Biochemist: The target is a GntR family transcriptional regulator from a Planctomycetota bacterium, possibly just one domain. Where is the site?

Structural biologist: It spans a proline-rich stretch near the N-terminus and a neighbouring loop with its flanking helices. Every structure and binding effect here is computed, not measured.

Biochemist: The target sequence is: MDPLTVDPRRPAPPSRQLVEGLLDRIASGVLGPGERLPSVRALAADVLVNPNTVGKAYRDLEALGVAAGRTGSGVYVTDDARERARELRGGETRDDLVRAWGAARAAGHRENDLLTLLGVEPAVASEGNER

The starting minibinder is: MEEEVKAQIEILEELYEKLKEAEKKDKAKEVYEINEDFWNLYQALMRIMRENGLMENEKLVKRLFKLSDKMEDAMEEFLDKIEEEEEEEEEEEE

Each step makes substitutions in the best binder so far, the parent. First come Asp73→Tyr and Met75→Ala in helix 3, where Asp73 pairs with target Lys56 and Met75 rests on target Pro11. How is the bound state affected?

Structural biologist: It is predicted to be destabilised. Tyr73 finds no steady partner, Ala75 only grazes the target, and binder Glu76 also loses its Lys56 salt bridge. Lost charge pairing and packing probably outweigh new contacts along helix 2.

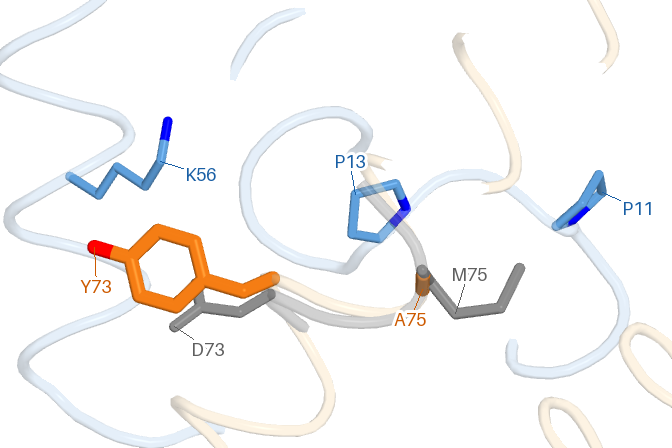
Met75→Ala and Asp73→Tyr near target Pro11, Pro13 and Lys56, with old side chains gray, new ones orange and target residues blue. Each close-up shows one of several predicted models, with close polar atoms joined by dashes; only those that persist from model to model count as bonds in the text.

Biochemist: Binder Asn40 touches target Pro8, Met46 touches target Leu48, and Glu72 hydrogen-bonds to target Ser15. True or false: Asn40→Ile, Met46→Trp and Glu72→Leu would favor binding.

Structural biologist: False; they strongly disfavor predicted binding, and no reliable pose emerges. Leucine's side chain cannot hydrogen-bond, and tryptophan may be too bulky.

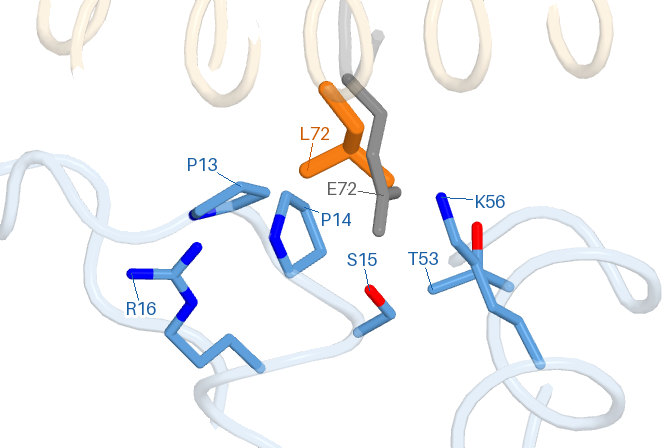
Glu72→Leu overlaid on the parent's pose, near target Pro13 and Ser15.

Biochemist: In helix 3, Leu79 lies against target Pro11 and Glu83 brushes target Arg16. True or false: Leu79→Arg with Glu83→Asp would cost binding.

Structural biologist: True, much predicted binding is lost. Arg79 contacts target Ala12 but approaches target Arg16, suggesting charge repulsion. Asp83 has no steady contact, and binder Asp80 loses its salt bridge to Arg16.

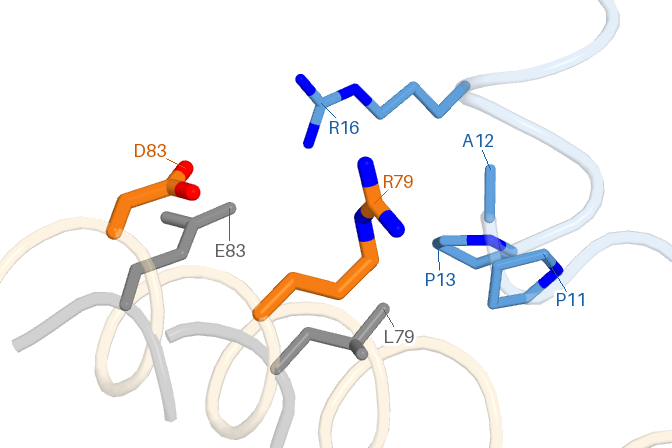
Leu79→Arg and Glu83→Asp near target Pro11, Ala12 and Arg16.

Biochemist: Binder Asp69 hydrogen-bonds to target Asn50 and Asn52, while Met75 meets target Pro11. Do Asp69→Thr and Met75→Trp improve binding?

Structural biologist: No, predicted binding declines sharply, leaving the binder's placement uncertain. Threonine may not reach both asparagines, though tryptophan could also contribute.

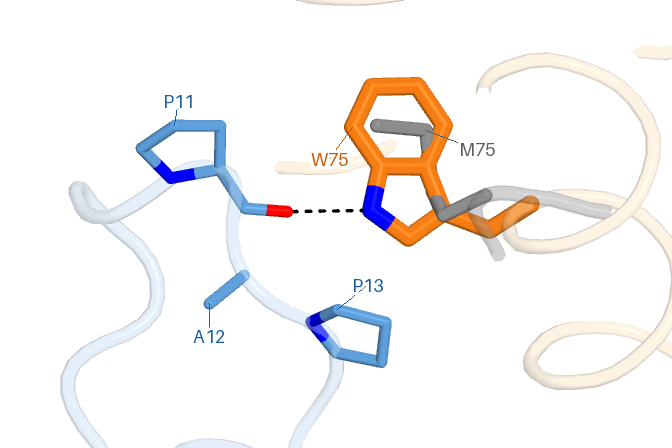
Met75→Trp near target Pro11, Ala12 and Pro13.

Biochemist: In helix 2, Met46 touches target Leu48 and Arg50 hydrogen-bonds to target Ala45's backbone. What is the predicted effect of Met46→Gln with Arg50→His?

Structural biologist: Positive. This becomes the parent. Gln46 keeps the Leu48 contact and hydrogen-bonds to target Val49's backbone, His50 rests on Ala45, and binder Gln43 also reaches Leu48. Glutamine plausibly suits a surface offering both nonpolar side chains and exposed backbone.

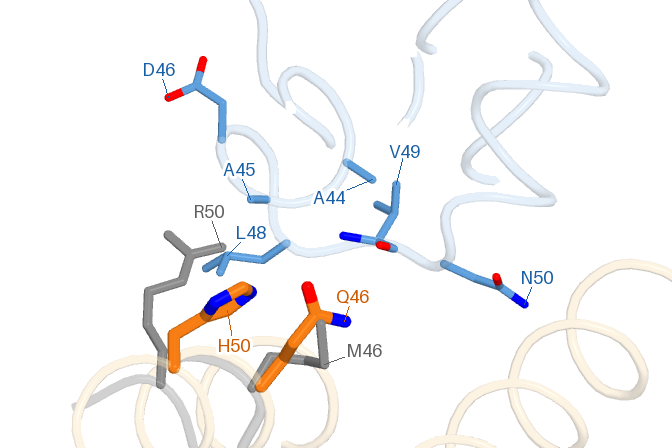
Met46→Gln and Arg50→His near target Ala45, Leu48 and Val49.

Biochemist: Binder Tyr32 and Leu79 touch target Pro11, and Phe65 covers target Asn50 and Pro51. How do Tyr32→Phe, Phe65→Ile and Leu79→Met affect the bound state?

Structural biologist: It is predicted to be greatly destabilised, with no dependable pose. Losing the flat ring at 65 may matter, but the substitutions cannot be separated.

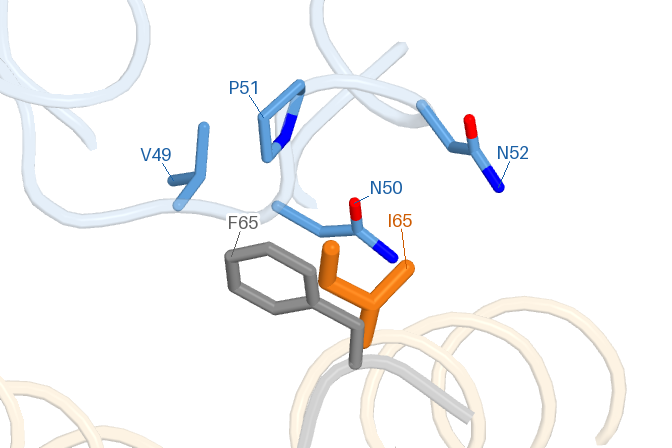
Phe65→Ile overlaid on the parent's pose, near target Asn50 and Pro51.

Biochemist: Binder Glu36 lies against target Pro8 and Arg9, and Met75 against target Pro11. True or false: Glu36→Ser with Met75→Tyr would favor binding.

Structural biologist: True, by prediction, and both carry forward. Ser36 hydrogen-bonds to Pro8's backbone, while Tyr75 bonds to Pro11's backbone and leans on target Pro13. These gains seem to outweigh packing lost by binder Tyr32 and Glu72.

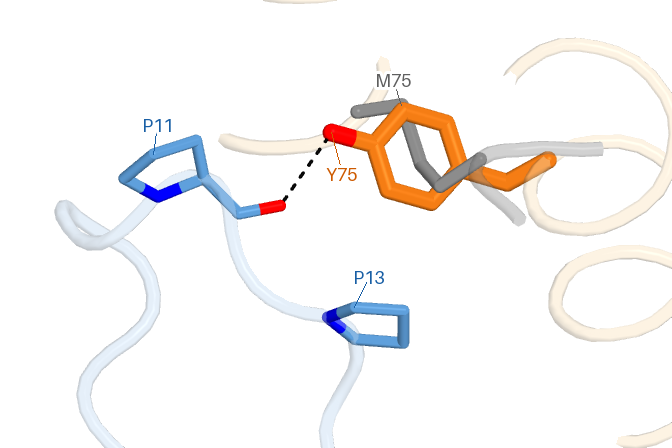
Met75→Tyr near target Pro11 and Pro13.

Biochemist: Binder Phe65 covers target Asn50 and Pro51, and Glu72 now hydrogen-bonds to target Thr53. True or false: Phe65→Ser with Glu72→Tyr would cost binding.

Structural biologist: True, the predicted loss is large, and the pose is unresolved. Serine offers little packing surface, and tyrosine may not fit where glutamate sits.

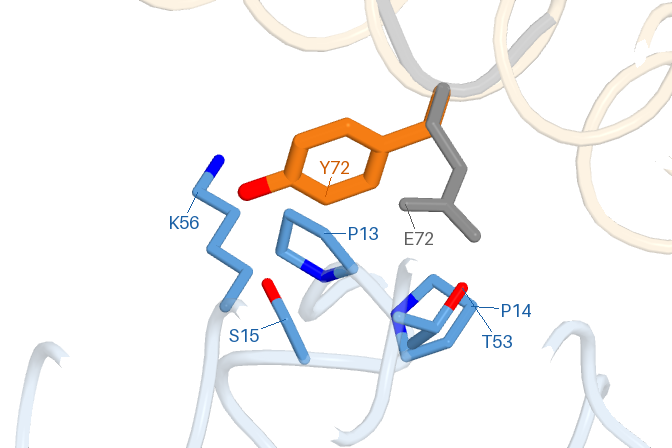
Glu72→Tyr overlaid on the parent's pose, near target Ser15 and Thr53.

Biochemist: Binder Trp39 contacts target Pro8 and Pro14, His50 contacts target Ala45, and Ile82 has no steady partner. Do Trp39→Leu, His50→Gln and Ile82→Gln improve binding?

Structural biologist: Yes, predicted binding improves, making this the parent. Leu39 retains both prolines, Gln50 adds a hydrogen bond to Ala45's backbone, and Gln82 stays unengaged. Binder Glu83 gains a salt bridge with target Arg16, so new polar contacts may explain the improvement.

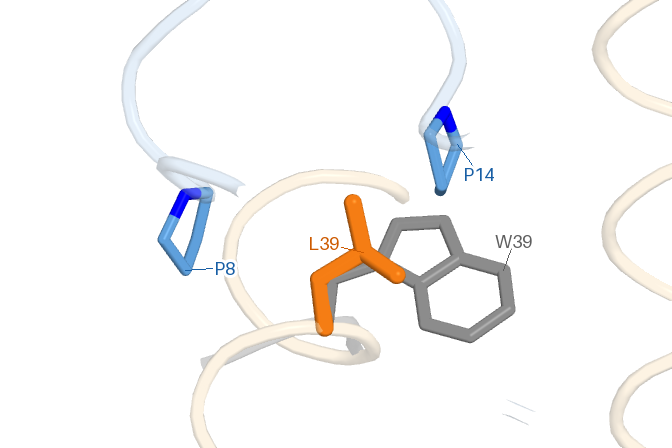
Trp39→Leu near target Pro8 and Pro14.

Biochemist: Binder Asn40 touches target Pro8, while Asp69 and Glu72 share the hydrogen bonding to target Asn50, Asn52 and Thr53. How do Asn40→Asp, Asp69→Arg and Glu72→Gln affect binding?

Structural biologist: Negative. The predicted drop is steep, with no trustworthy pose. Long, positive arginine probably fits poorly in aspartate's place.

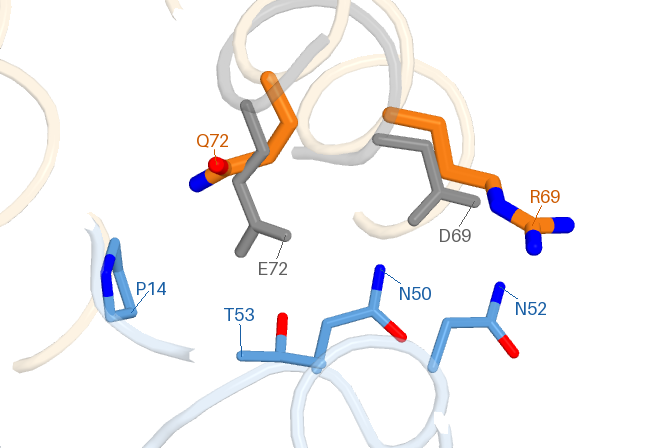
Asp69→Arg and Glu72→Gln overlaid on the parent's pose, near target Asn50, Asn52 and Thr53.

Biochemist: Binder Ser36 bonds to target Pro8, and Glu76 engages target Pro13, Ser15 and Lys56. What do Ser36→Ala and Glu76→Asp do to the bound state?

Structural biologist: Its predicted stability is essentially unaltered, so the parent stays. Both new residues merely skim the target; the contacts do not explain why that is tolerated.

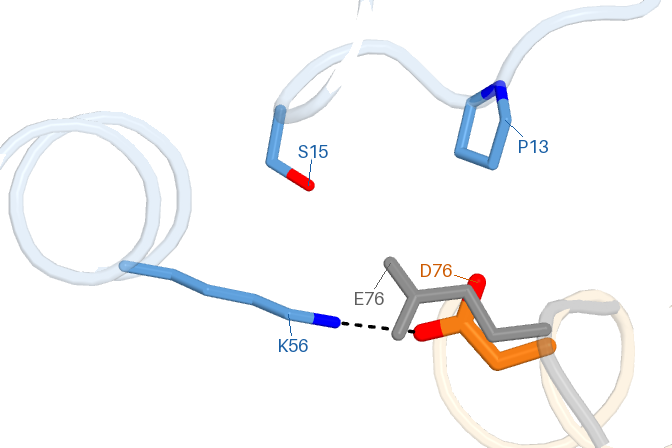
Glu76→Asp near target Pro13, Ser15 and Lys56.

Biochemist: Binder Ser36 and Asn40 meet target Pro8, and Asp69 holds target Asn50 and Asn52. True or false: Ser36→Asp, Asn40→Ser and Asp69→Phe would favor binding.

Structural biologist: False; they heavily disfavor modelled binding, and the binder cannot be placed reliably. Phenylalanine's inability to replace aspartate's hydrogen bonds is one likely cause.

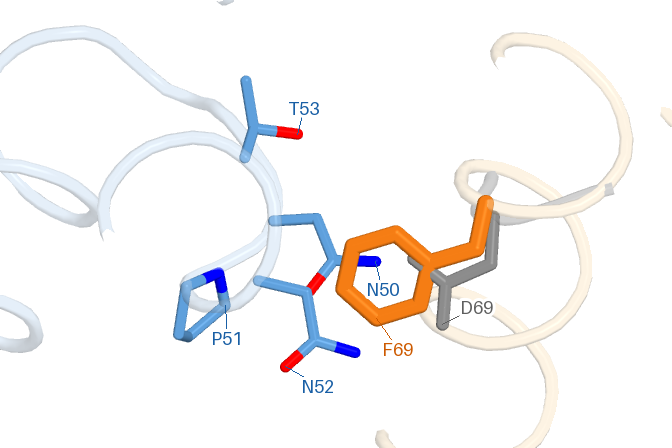
Asp69→Phe overlaid on the parent's pose, near target Asn50 and Asn52.

Biochemist: Binder Leu39 touches target Pro8 and Pro14, Asn40 also touches Pro8, and Leu79 now meets target Pro13. True or false: Leu39→Lys, Asn40→Ile and Leu79→Ala would cost binding.

Structural biologist: True, some predicted binding is lost. Lys39 adds hydrogen bonds to the target backbone at Pro8 and Arg10, and Ile40 reaches target Arg9. However, Ala79 and binder Tyr75 no longer engage Pro13, and binder Gln43 loses its bond to target Val47. Those losses apparently dominate.

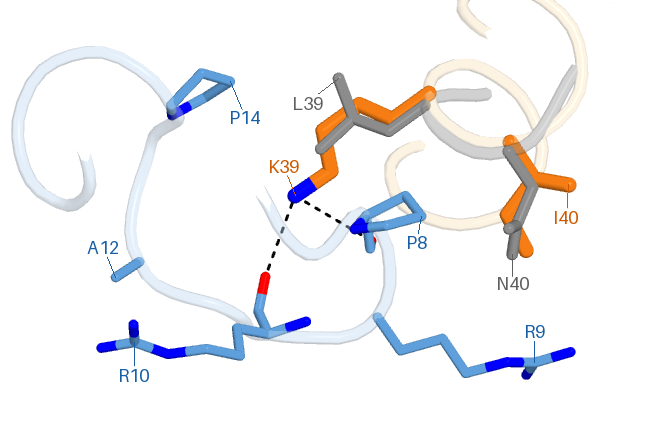
Leu39→Lys and Asn40→Ile near target Pro8, Arg9, Arg10 and Pro14.

Biochemist: Binder Glu76 and Leu79 share target Pro13, with Glu76 also bonding to target Ser15 and Lys56. Do Glu76→Val and Leu79→Tyr improve binding?

Structural biologist: No, predicted binding is on a par, and the parent remains. Val76 keeps only Pro13, while Tyr79 spreads across target Pro11, Ala12 and Pro13. Extra packing may offset the lost polar contacts, including binder Glu83's salt bridge.

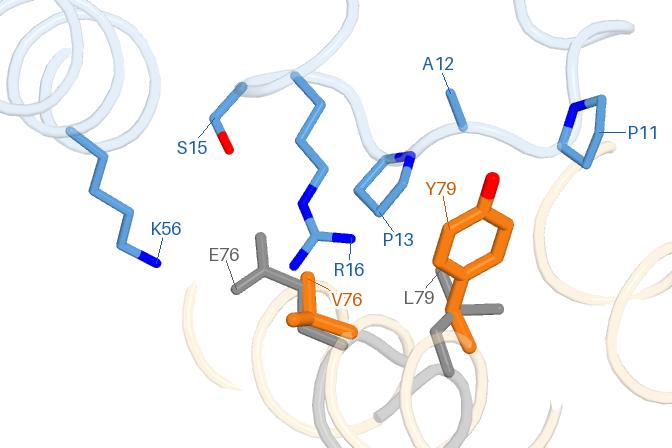
Glu76→Val and Leu79→Tyr near target Pro11, Ala12, Pro13 and Lys56.

Biochemist: Binder Leu39 touches target Pro8 and Pro14, Phe65 covers target Asn50 and Pro51, and Glu83 pairs with target Arg16. What is the predicted effect of Leu39→His, Phe65→Leu and Glu83→Asp?

Structural biologist: Negative. His39 and Leu65 keep the same partners, but Asp83 loses the salt bridge, probably because it is shorter.

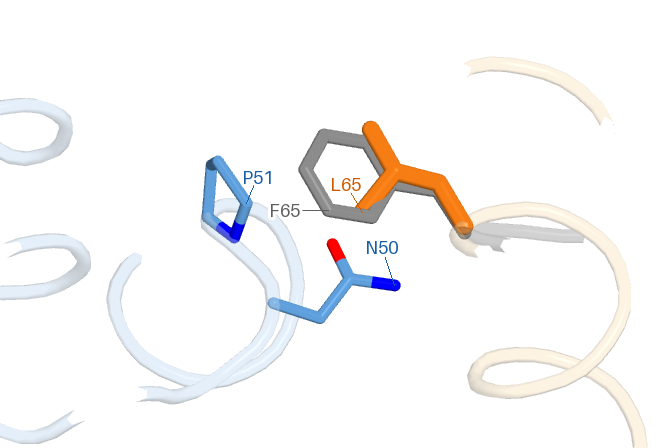
Phe65→Leu near target Asn50 and Pro51.

Biochemist: Binder Asn40 touches target Pro8, and Met71 in helix 3 has no steady partner. How do Asn40→Met and Met71→Gln affect the bound state?

Structural biologist: It is predicted to be about as stable, so neither is kept. Met40 still touches Pro8 and Gln71 stays unengaged, suggesting that position 40 needs no amide.

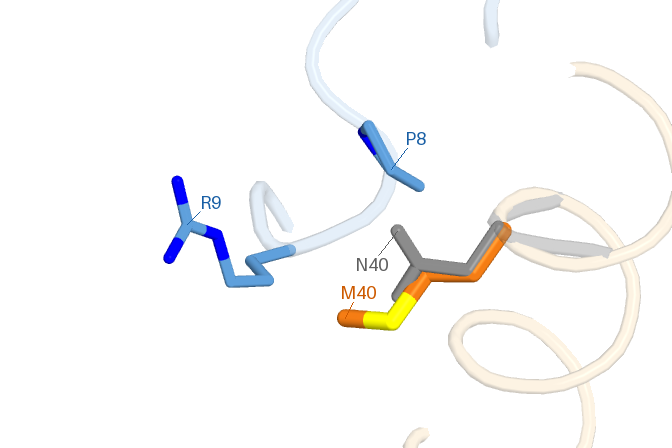
Asn40→Met near target Pro8 and Arg9.

Biochemist: Binder Leu39 meets target Pro8 and Pro14, Tyr42 meets target Val49 and Asn50, and Asp69 holds target Asn50 and Asn52. True or false: Leu39→Val, Tyr42→Arg and Asp69→Gln would favor binding.

Structural biologist: False; predicted binding is far weaker, with no convincing pose. Altering two partners of Asn50 together may undo the grip on that loop.

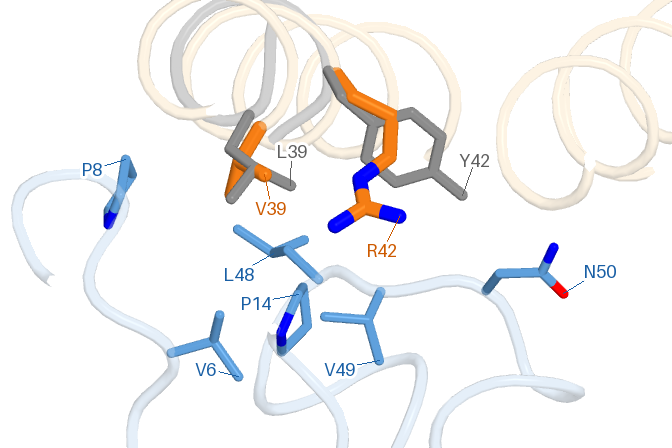
Leu39→Val and Tyr42→Arg overlaid on the parent's pose, near target Pro8, Pro14, Val49 and Asn50.

Biochemist: Binder Phe65 lies on target Asn50 and Pro51, and Glu72 on target Thr53. True or false: Phe65→Gln with Glu72→Gln would cost binding.

Structural biologist: True, computed binding falls markedly. Both keep their hydrogen bonds, but packing against Pro51 and Thr53 disappears and the pose shifts. Binder Gln46, Gln50 and Glu76 lose contacts too, suggesting that the original pair helps position both helices.

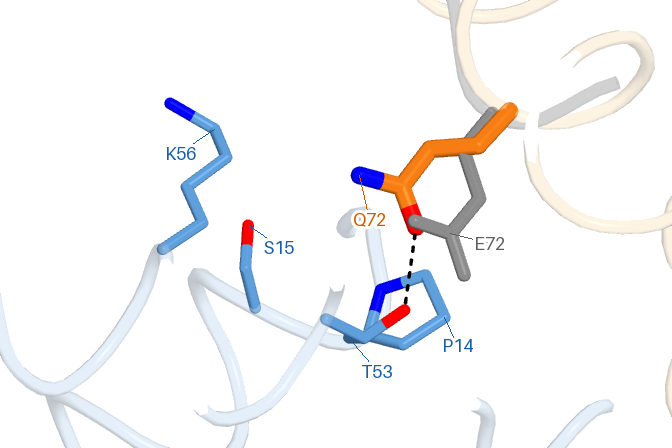
Glu72→Gln near target Ser15, Thr53 and Lys56.

Biochemist: Which design is best overall?

Structural biologist: The one carrying Glu36→Ser, Trp39→Leu, Met46→Gln, Arg50→Gln, Met75→Tyr and Ile82→Gln. It is predicted to bind far better than the start, with a confidently modelled interface. Its sequence is: MEEEVKAQIEILEELYEKLKEAEKKDKAKEVYEINSDFLNLYQALQRIMQENGLMENEKLVKRLFKLSDKMEDAYEEFLDKQEEEEEEEEEEEE

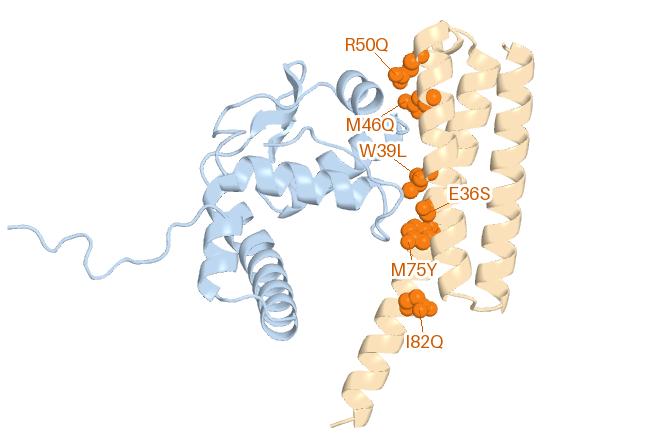
The final complex, with the target pale blue, the binder pale orange and side chains differing from the start as orange spheres.

Biochemist: What does this target want from a binder?

Structural biologist: The predictions favor side chains that pack while hydrogen-bonding to the target backbone: tyrosine at binder positions 42 and 75, and glutamine at 43, 46 and 50. They also favor nonpolar cover for the target's prolines, from Leu39, Phe65 and leucine or tyrosine at 79. Binder Asp69 and Glu72 suit target Asn50, Asn52 and Thr53, and glutamate at 83 reaches target Arg16. Binder positions 36, 40 and 76 appear more tolerant.

They disfavor positive charge near target Arg16, shrinking binder positions 75 or 79 to alanine, and replacing Phe65, Asp69 or Glu72. Since every step combines substitutions, each individual preference remains an inference.